# Reading a Nanobody Interface on a Bacterial MEKHLA Domain Protein

The surface in question is a compact patch of a bacterial MEKHLA domain-containing protein, built from two helical stretches and the loops that follow them. It mixes greasy side chains, charged ones and exposed backbone. The binder is a nanobody, a single antibody domain that reaches its target with three loops, CDR1, CDR2 and CDR3.

Every structure here is a model and every outcome a score computed from it; nothing was measured, and whether any of these designs binds is unknown.

Target sequence: MKQYPSPENGYLHEHADLLISSYQRLTGKKLIDSRHVDIGKALFDADFVVVSHGTESDPIFNYGNKSALKSFELSWSEFVALPSRKSAKPLDRDERQDLLARVTAFGFIDDYRGLRISSTGRTFWIENATVWNLIDNNGAFRGQAAMFKP

Starting nanobody: QVQLVESGGGLVQTGDSLRLSCAASGRTFSLAIMGWFRQAPGKERELVAAIALSIDYPYYADFAKGRFTISRDNAKNMLYLRMSSLKPEDTAVYYCAAQTKLGAPRLAGAYDYWGQGTQVTVSS

In silico complex, binder last:
Amino acid sequence: MKQYPSPENGYLHEHADLLISSYQRLTGKKLIDSRHVDIGKALFDADFVVVSHGTESDPIFNYGNKSALKSFELSWSEFVALPSRKSAKPLDRDERQDLLARVTAFGFIDDYRGLRISSTGRTFWIENATVWNLIDNNGAFRGQAAMFKP
Amino acid sequence: QVQLVESGGGLVQTGDSLRLSCAASGRTFSLAIMGWFRQAPGKERELVAAIALSIDYPYYADFAKGRFTISRDNAKNMLYLRMSSLKPEDTAVYYCAAQTKLGAPRLAGAYDYWGQGTQVTVSS
């Protein structure tokens, strides 16, 4: 379980690098401006939401930046204990299968639209969200991430 | 071993349509993604469109959306790129490419097989 991002852990620098490098490799776009010296802090402080989960069968969030914690109305400790499926209204069967097939085939999608649910039950739409696979330097699948603008 | 041979390039006018073809031969059963890349003079090779063969689903670069259509004829091992509303900015060498792994349609380095290219020139 990941600790709260702070200066002492480089704002989870290794995980931030995984998120950023996987995003760029798969989408061809930069998630964080390359001029940032501290990419962990830049990602944590970004004005867009970034979340990720691991590879377990019912994945639990393992990262959310400040924008994510605000949007979902959760503390860090609550967020990294939350199954990712509980943050969204379920897709119908055909939409879910199509999403999984496209992410498997291309490593990402950038046109996801869905209804998200905060801890207080408040719903909000996201549009043009990016979902991408996390692949480490050895080529191993480490989970998935999503990015959207609140 | 897979060979890819492009055809259909040429000189066209702004606003014209053109269809590129790519004939694939050899061990084509191993292919997972096929795509079209282009390279204009002085620029890096960039993805135009790709298709995941197992699900017959396309991916398009932003500049290609709404103007270009990737398609295939599996029985003939052909990949096509129909380009419409062509602009001078579309002038480039167009390459057919294929990879045996899923997950990285935009990365030119992930493609195992490449054609020799076909020139498309769009005059104003």

Residues are numbered sequentially along each chain as shown, not by an antibody scheme. On the target, the patch includes Arg25, Leu26, Thr27 and Gly28 on one side, and Ala101 through Asp110 on the other. In the starting model, the binder's Ala52, Tyr57 and Tyr59 (CDR2) and Pro105 (CDR3) all rest against the target's Phe106, while the binder's Arg106 lies along Thr27 and Phe108. Each round below changes the incumbent, the best design so far.

## Round 1: Lys101Arg + Ala104Asp

Both substitutions fall in CDR3. Lys101 has no steady partner on the target, and Ala104 only grazes Ala105 and Phe106.

The double variant is far superior by the score and becomes the incumbent. The whole pose shifts. Arg101 now lies against the target's Arg25, despite the matching charge, and Asp104 contacts Phe108 while its backbone hydrogen-bonds with Leu26. Asp104 also sits near Asp110, another like-charge pairing. The new backbone bond probably helps, but the two changes arrived together, so neither can claim the credit.

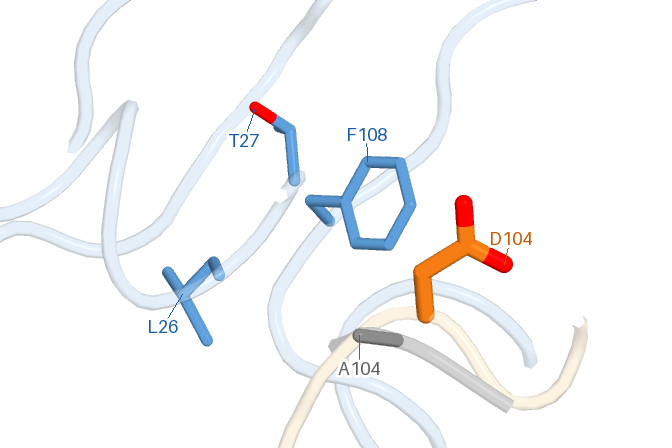
Close-up of Ala104Asp, with the old side chain in gray, the new one in orange and the target's Leu26, Thr27 and Phe108 in blue. In every panel, a dashed line is a polar contact in that particular model; the text counts only contacts that most of the models share.

## Round 2: Arg106Leu

In the shifted pose, the binder's Arg106 forms a salt bridge with the target's Asp110. This substitution replaces its positive charge with a greasy side chain.

Predicted affinity decreases sharply, and the incumbent stays. The model no longer settles on a trustworthy pose, so there are no new contacts to interpret. The likely reason is simple: leucine has no charge to offer Asp110.

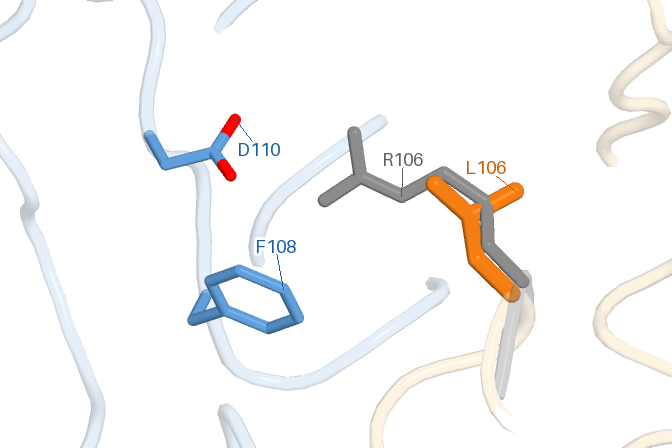
Close-up of Arg106Leu, laid onto the earlier design's pose, with the target's Phe108 and Asp110.

## Round 3: Tyr59Met

Tyr59, in CDR2, rests its ring against the target's Phe106. Methionine is also largely nonpolar, but flexible and without a ring.

The variant ranks level with the incumbent, which is kept. Met59 still covers Phe106, although Ile55 loses its contact with Thr104, and Gly103 its backbone hydrogen bond with Phe106. A plausible reading is that this spot needs a nonpolar surface more than it needs an aromatic ring.

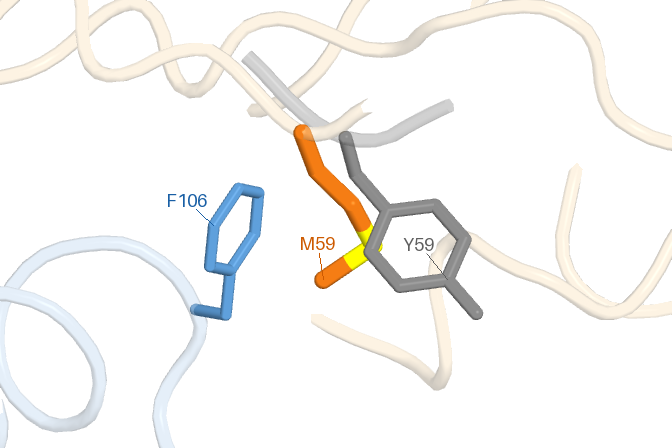
Close-up of Tyr59Met beside the target's Phe106.

## Round 4: Ala52Ser

Ala52, in CDR2, touches the target's Ala105 and Phe106. Serine is nearly as small but adds a hydroxyl group.

This one ranks higher than the incumbent and replaces it. Ser52 keeps both contacts, and its side chain gains a hydrogen bond to the backbone of Ala105. That extra polar bond, made without adding much bulk, probably accounts for the gain.

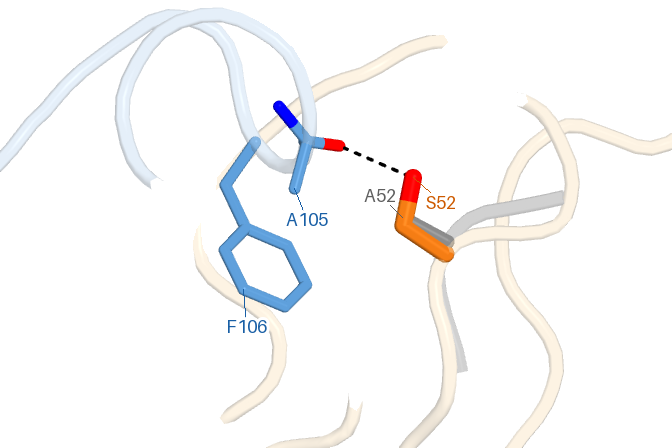
Close-up of Ala52Ser with the target's Ala105 and Phe106.

## Round 5: Tyr57Arg

Tyr57, in CDR2, is among the busiest binder residues. It hydrogen-bonds to the target's Asp98 and lies against Ala101, Arg102, Ala105 and Phe106. Arginine is long too, but it swaps the ring for a positive charge.

By the score the variant is far inferior, and the incumbent holds. No reliable pose emerges. The added charge would arrive next to the target's own Arg102, which likely repels it.

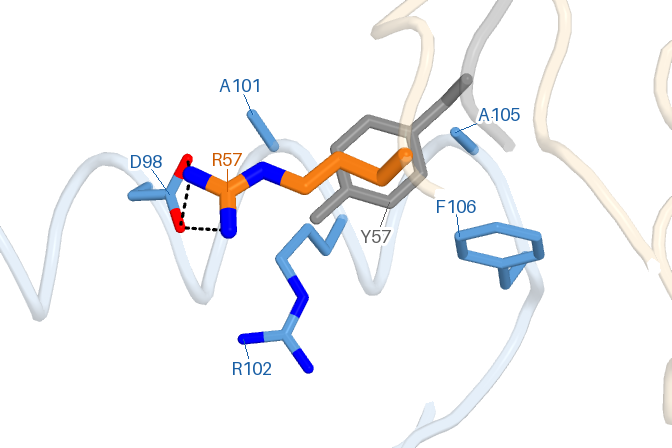
Close-up of Tyr57Arg with the target's Asp98, Ala101, Arg102, Ala105 and Phe106.

## Round 6: Ala32Lys + Ser52Ala

Ala32, in CDR1, has no steady contact with the target. The second substitution returns position 52 to alanine, removing the side chain that bonds to the backbone of Ala105.

Predicted affinity is essentially unchanged, so the incumbent, with Ser52, remains. Ala52 still touches Ala105 and Phe106 but loses the hydrogen bond, and Lys32 finds no steady partner. Since serine was favored over alanine in Round 4, Lys32 may be offsetting a loss, but the contacts don't show how.

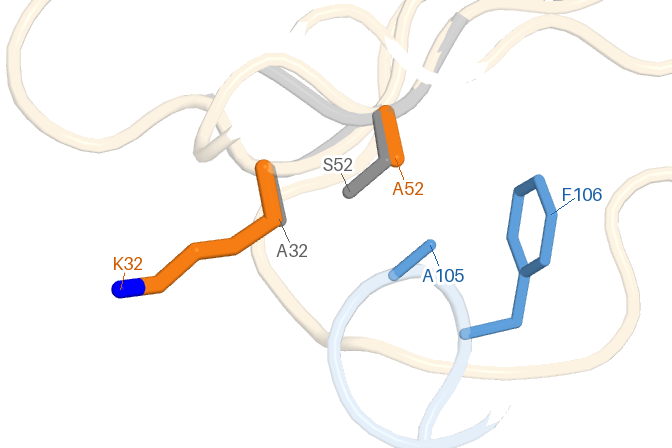
Close-up of Ser52Ala and Ala32Lys with the target's Ala105 and Phe106.

## Round 7: Ile33Asn

Ile33, in CDR1, presses a greasy side chain against the target's Phe106. Asparagine is similar in size but polar.

The variant ranks far lower and is dropped. Asn33 still touches Phe106, yet Ser52 loses both its hydrogen bond to Ala105 and its contact with Phe106. A polar amide is probably a poor match for the aromatic ring it faces.

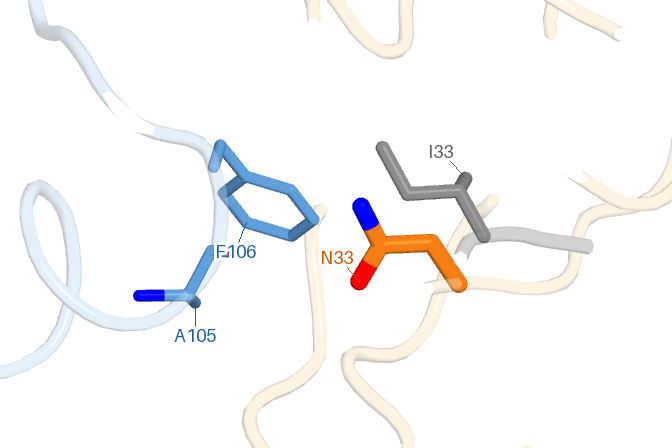
Close-up of Ile33Asn with the target's Ala105 and Phe106.

## Round 8: Asp104Asn

Asp104, in CDR3, contacts Phe108, pairs through its backbone with Leu26 and sits near the like-charged Asp110. Asparagine keeps the shape and polarity but removes the charge.

Neither design has a real edge by the score, and the incumbent is retained. Asn104 keeps the backbone bond with Leu26 and the contact with Phe108, and its side chain adds a hydrogen bond to the backbone of Thr27. The negative charge therefore seems dispensable here, though removing it brings no predicted gain.

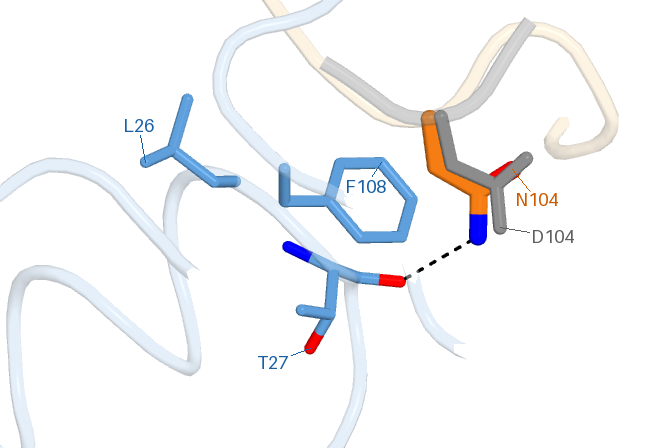
Close-up of Asp104Asn with the target's Leu26, Thr27 and Phe108.

## Round 9: Asp104Leu

The same position now receives leucine, close in size to aspartate but nonpolar. At stake are the same contacts with Leu26 and Phe108.

Here predicted affinity falls steeply, and the incumbent stands. The model offers no dependable pose. Aspartate and asparagine both serve at this position, so the loss of polarity is the likeliest problem.

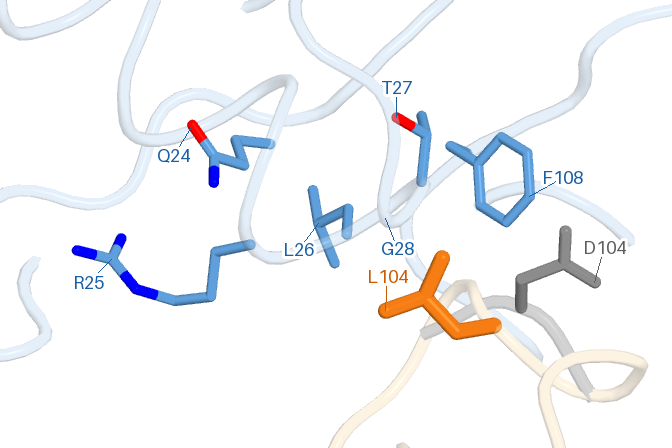
Close-up of Asp104Leu, laid onto the earlier design's pose, with the target's Gln24, Arg25, Leu26, Thr27, Gly28 and Phe108.

## Round 10: Tyr59Lys

Tyr59 is changed again, this time to a long side chain ending in a positive charge. Its partner is still the target's Phe106.

The lysine variant is inferior by the score, and Tyr59 stays. Lys59 does lie against Phe106, but Arg101 loses its contact with Arg25, and Gly103 its backbone bond with Phe106. That backbone bond also vanished with Met59 at no predicted cost, so it is a weak explanation. More likely, a charged side chain suits Phe106 less well than a nonpolar one.

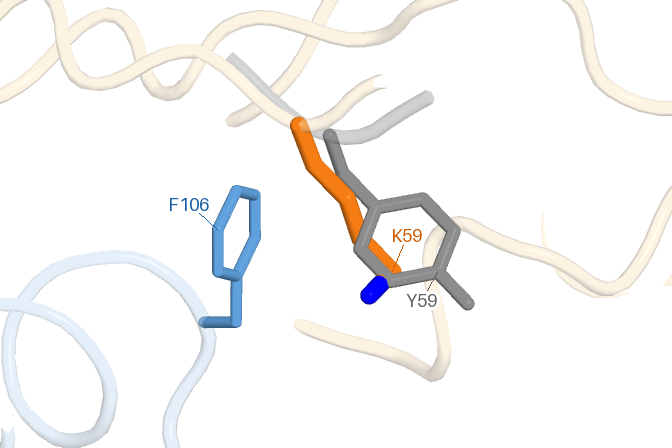
Close-up of Tyr59Lys beside the target's Phe106.

## Round 11: Ile33Phe + Arg106Asn

Ile33 touches the target's Phe106, and Arg106 holds the salt bridge with Asp110. The first substitution adds an aromatic ring; the second removes a charge.

The pair ranks far below the incumbent, which is unchanged. Again there is no pose worth trusting. Losing the salt bridge fits the result, as it did with Arg106Leu, but Phe33 was not tested alone and can be neither blamed nor cleared.

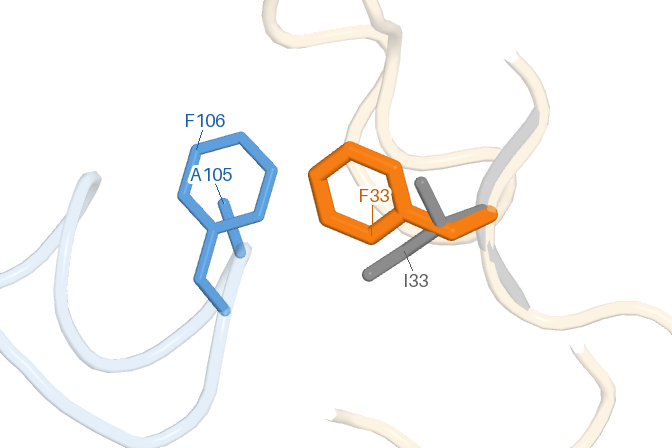
Close-up of Ile33Phe, laid onto the earlier design's pose, with the target's Ala105 and Phe106.

## Round 12: Gln99Arg

Gln99 lies at the start of CDR3, with no steady contact with the target. Arginine makes it longer and positively charged.

Predicted affinity increases, and Arg99 is carried forward in a new incumbent. Yet Arg99 has no steady target contact either, so the modelled interface does not explain the improvement.

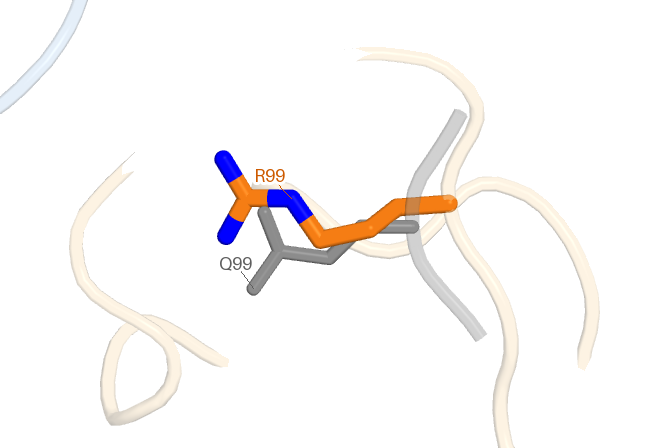
Close-up of Gln99Arg, where no target residue is close enough to be drawn.

## Round 13: Gly103Leu

Gly103, in CDR3, has no side chain and meets the target through a backbone hydrogen bond with Phe106. Leucine adds a bulky, greasy group.

The result is far inferior by the score, and glycine stays. No convincing pose is found. The added bulk probably doesn't fit where the backbone runs so close to the target.

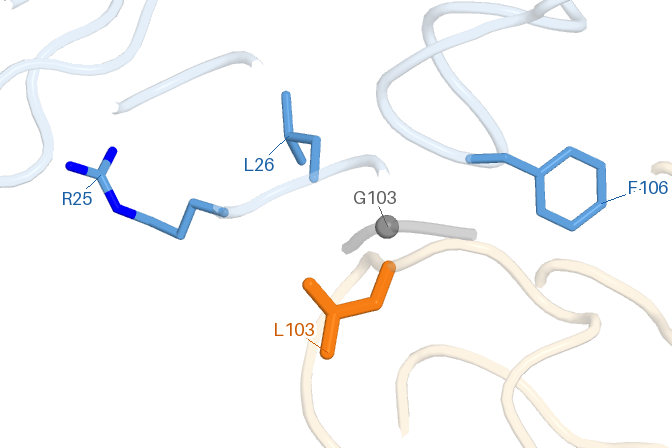
Close-up of Gly103Leu with the target's Arg25, Leu26 and Phe106.

## Round 14: Ile51Arg + Leu102Phe

Ile51, in CDR2, has no steady target contact, while Leu102, in CDR3, lies against Phe106 and Gly107. One substitution brings in a charge, the other a larger aromatic group.

Together they rank far lower, and the incumbent survives. Arg51 merely skims Phe106, and Phe102 keeps its contact with Phe106 but loses Gly107. Either change could be responsible, and nothing here separates them.

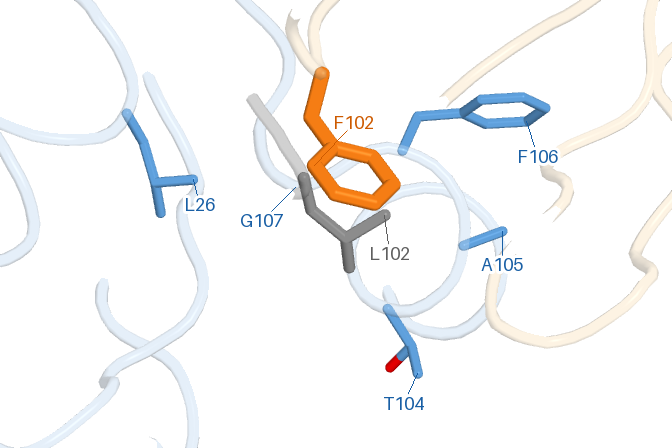
Close-up of Leu102Phe with the target's Leu26, Thr104, Ala105, Phe106 and Gly107.

## Round 15: Leu107Tyr

Leu107, in CDR3, makes only light contact with the target's Leu26, Thr27 and Gly28. Tyrosine is larger and carries a hydroxyl group.

Predicted affinity decreases, and Leu107 is kept. Tyr107 actually sits more firmly against Thr27 and Gly28, so the contacts don't account for the drop. More touching is not always better by the score.

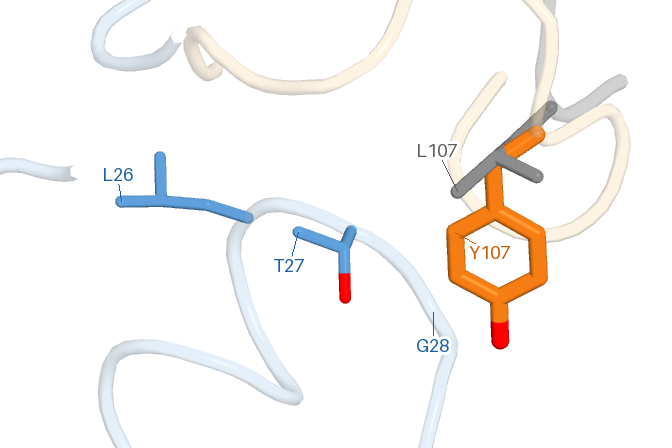
Close-up of Leu107Tyr with the target's Leu26, Thr27 and Gly28.

## The final design

The best design is the incumbent from Round 12. It carries Ala52Ser, Gln99Arg, Lys101Arg and Ala104Asp, and is predicted to be far superior to the starting nanobody.

Final nanobody: QVQLVESGGGLVQTGDSLRLSCAASGRTFSLAIMGWFRQAPGKERELVAAISLSIDYPYYADFAKGRFTISRDNAKNMLYLRMSSLKPEDTAVYYCAARTRLGDPRLAGAYDYWGQGTQVTVSS

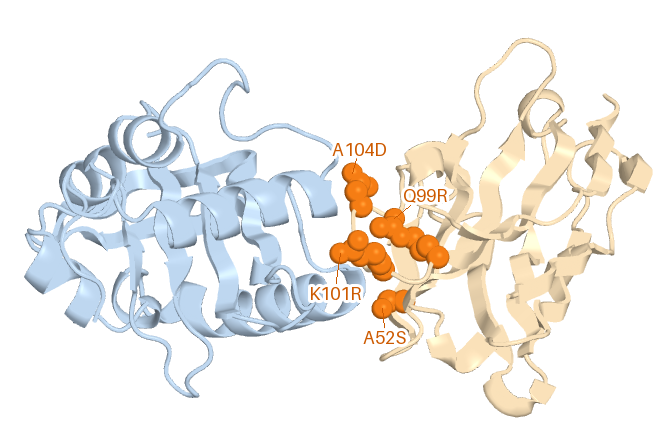
The whole final complex, with the target in pale blue, the binder in pale orange and the side chains that differ from the start as orange spheres.

## What this target wants from a binder

The predictions favor a binder that surrounds the target's Phe106 with mostly nonpolar side chains. Position 33 holds isoleucine and tolerates asparagine badly. Position 59 accepts tyrosine or methionine but not lysine as readily. Position 57 favors tyrosine over arginine. Leu102 also belongs to this group, though its only replacement was tested alongside another change.

Around that greasy center, polar groups need precise places. A small serine at 52 can reach the backbone of Ala105, although the double change in Round 6 leaves the size of its benefit uncertain. Position 104 favors a polar side chain, either aspartate or asparagine, over leucine. Position 106 favors arginine, whose positive charge answers the target's Asp110. Gly103 is best left without a side chain.

What to avoid follows from this: charge or polarity pressed against Phe106, bulk at 103, and the loss of the positive charge at 106. Two cautions remain. Arg101 was tested only together with Asp104, so its own value is unknown, and Arg99 helps in the predictions for reasons the contacts do not reveal.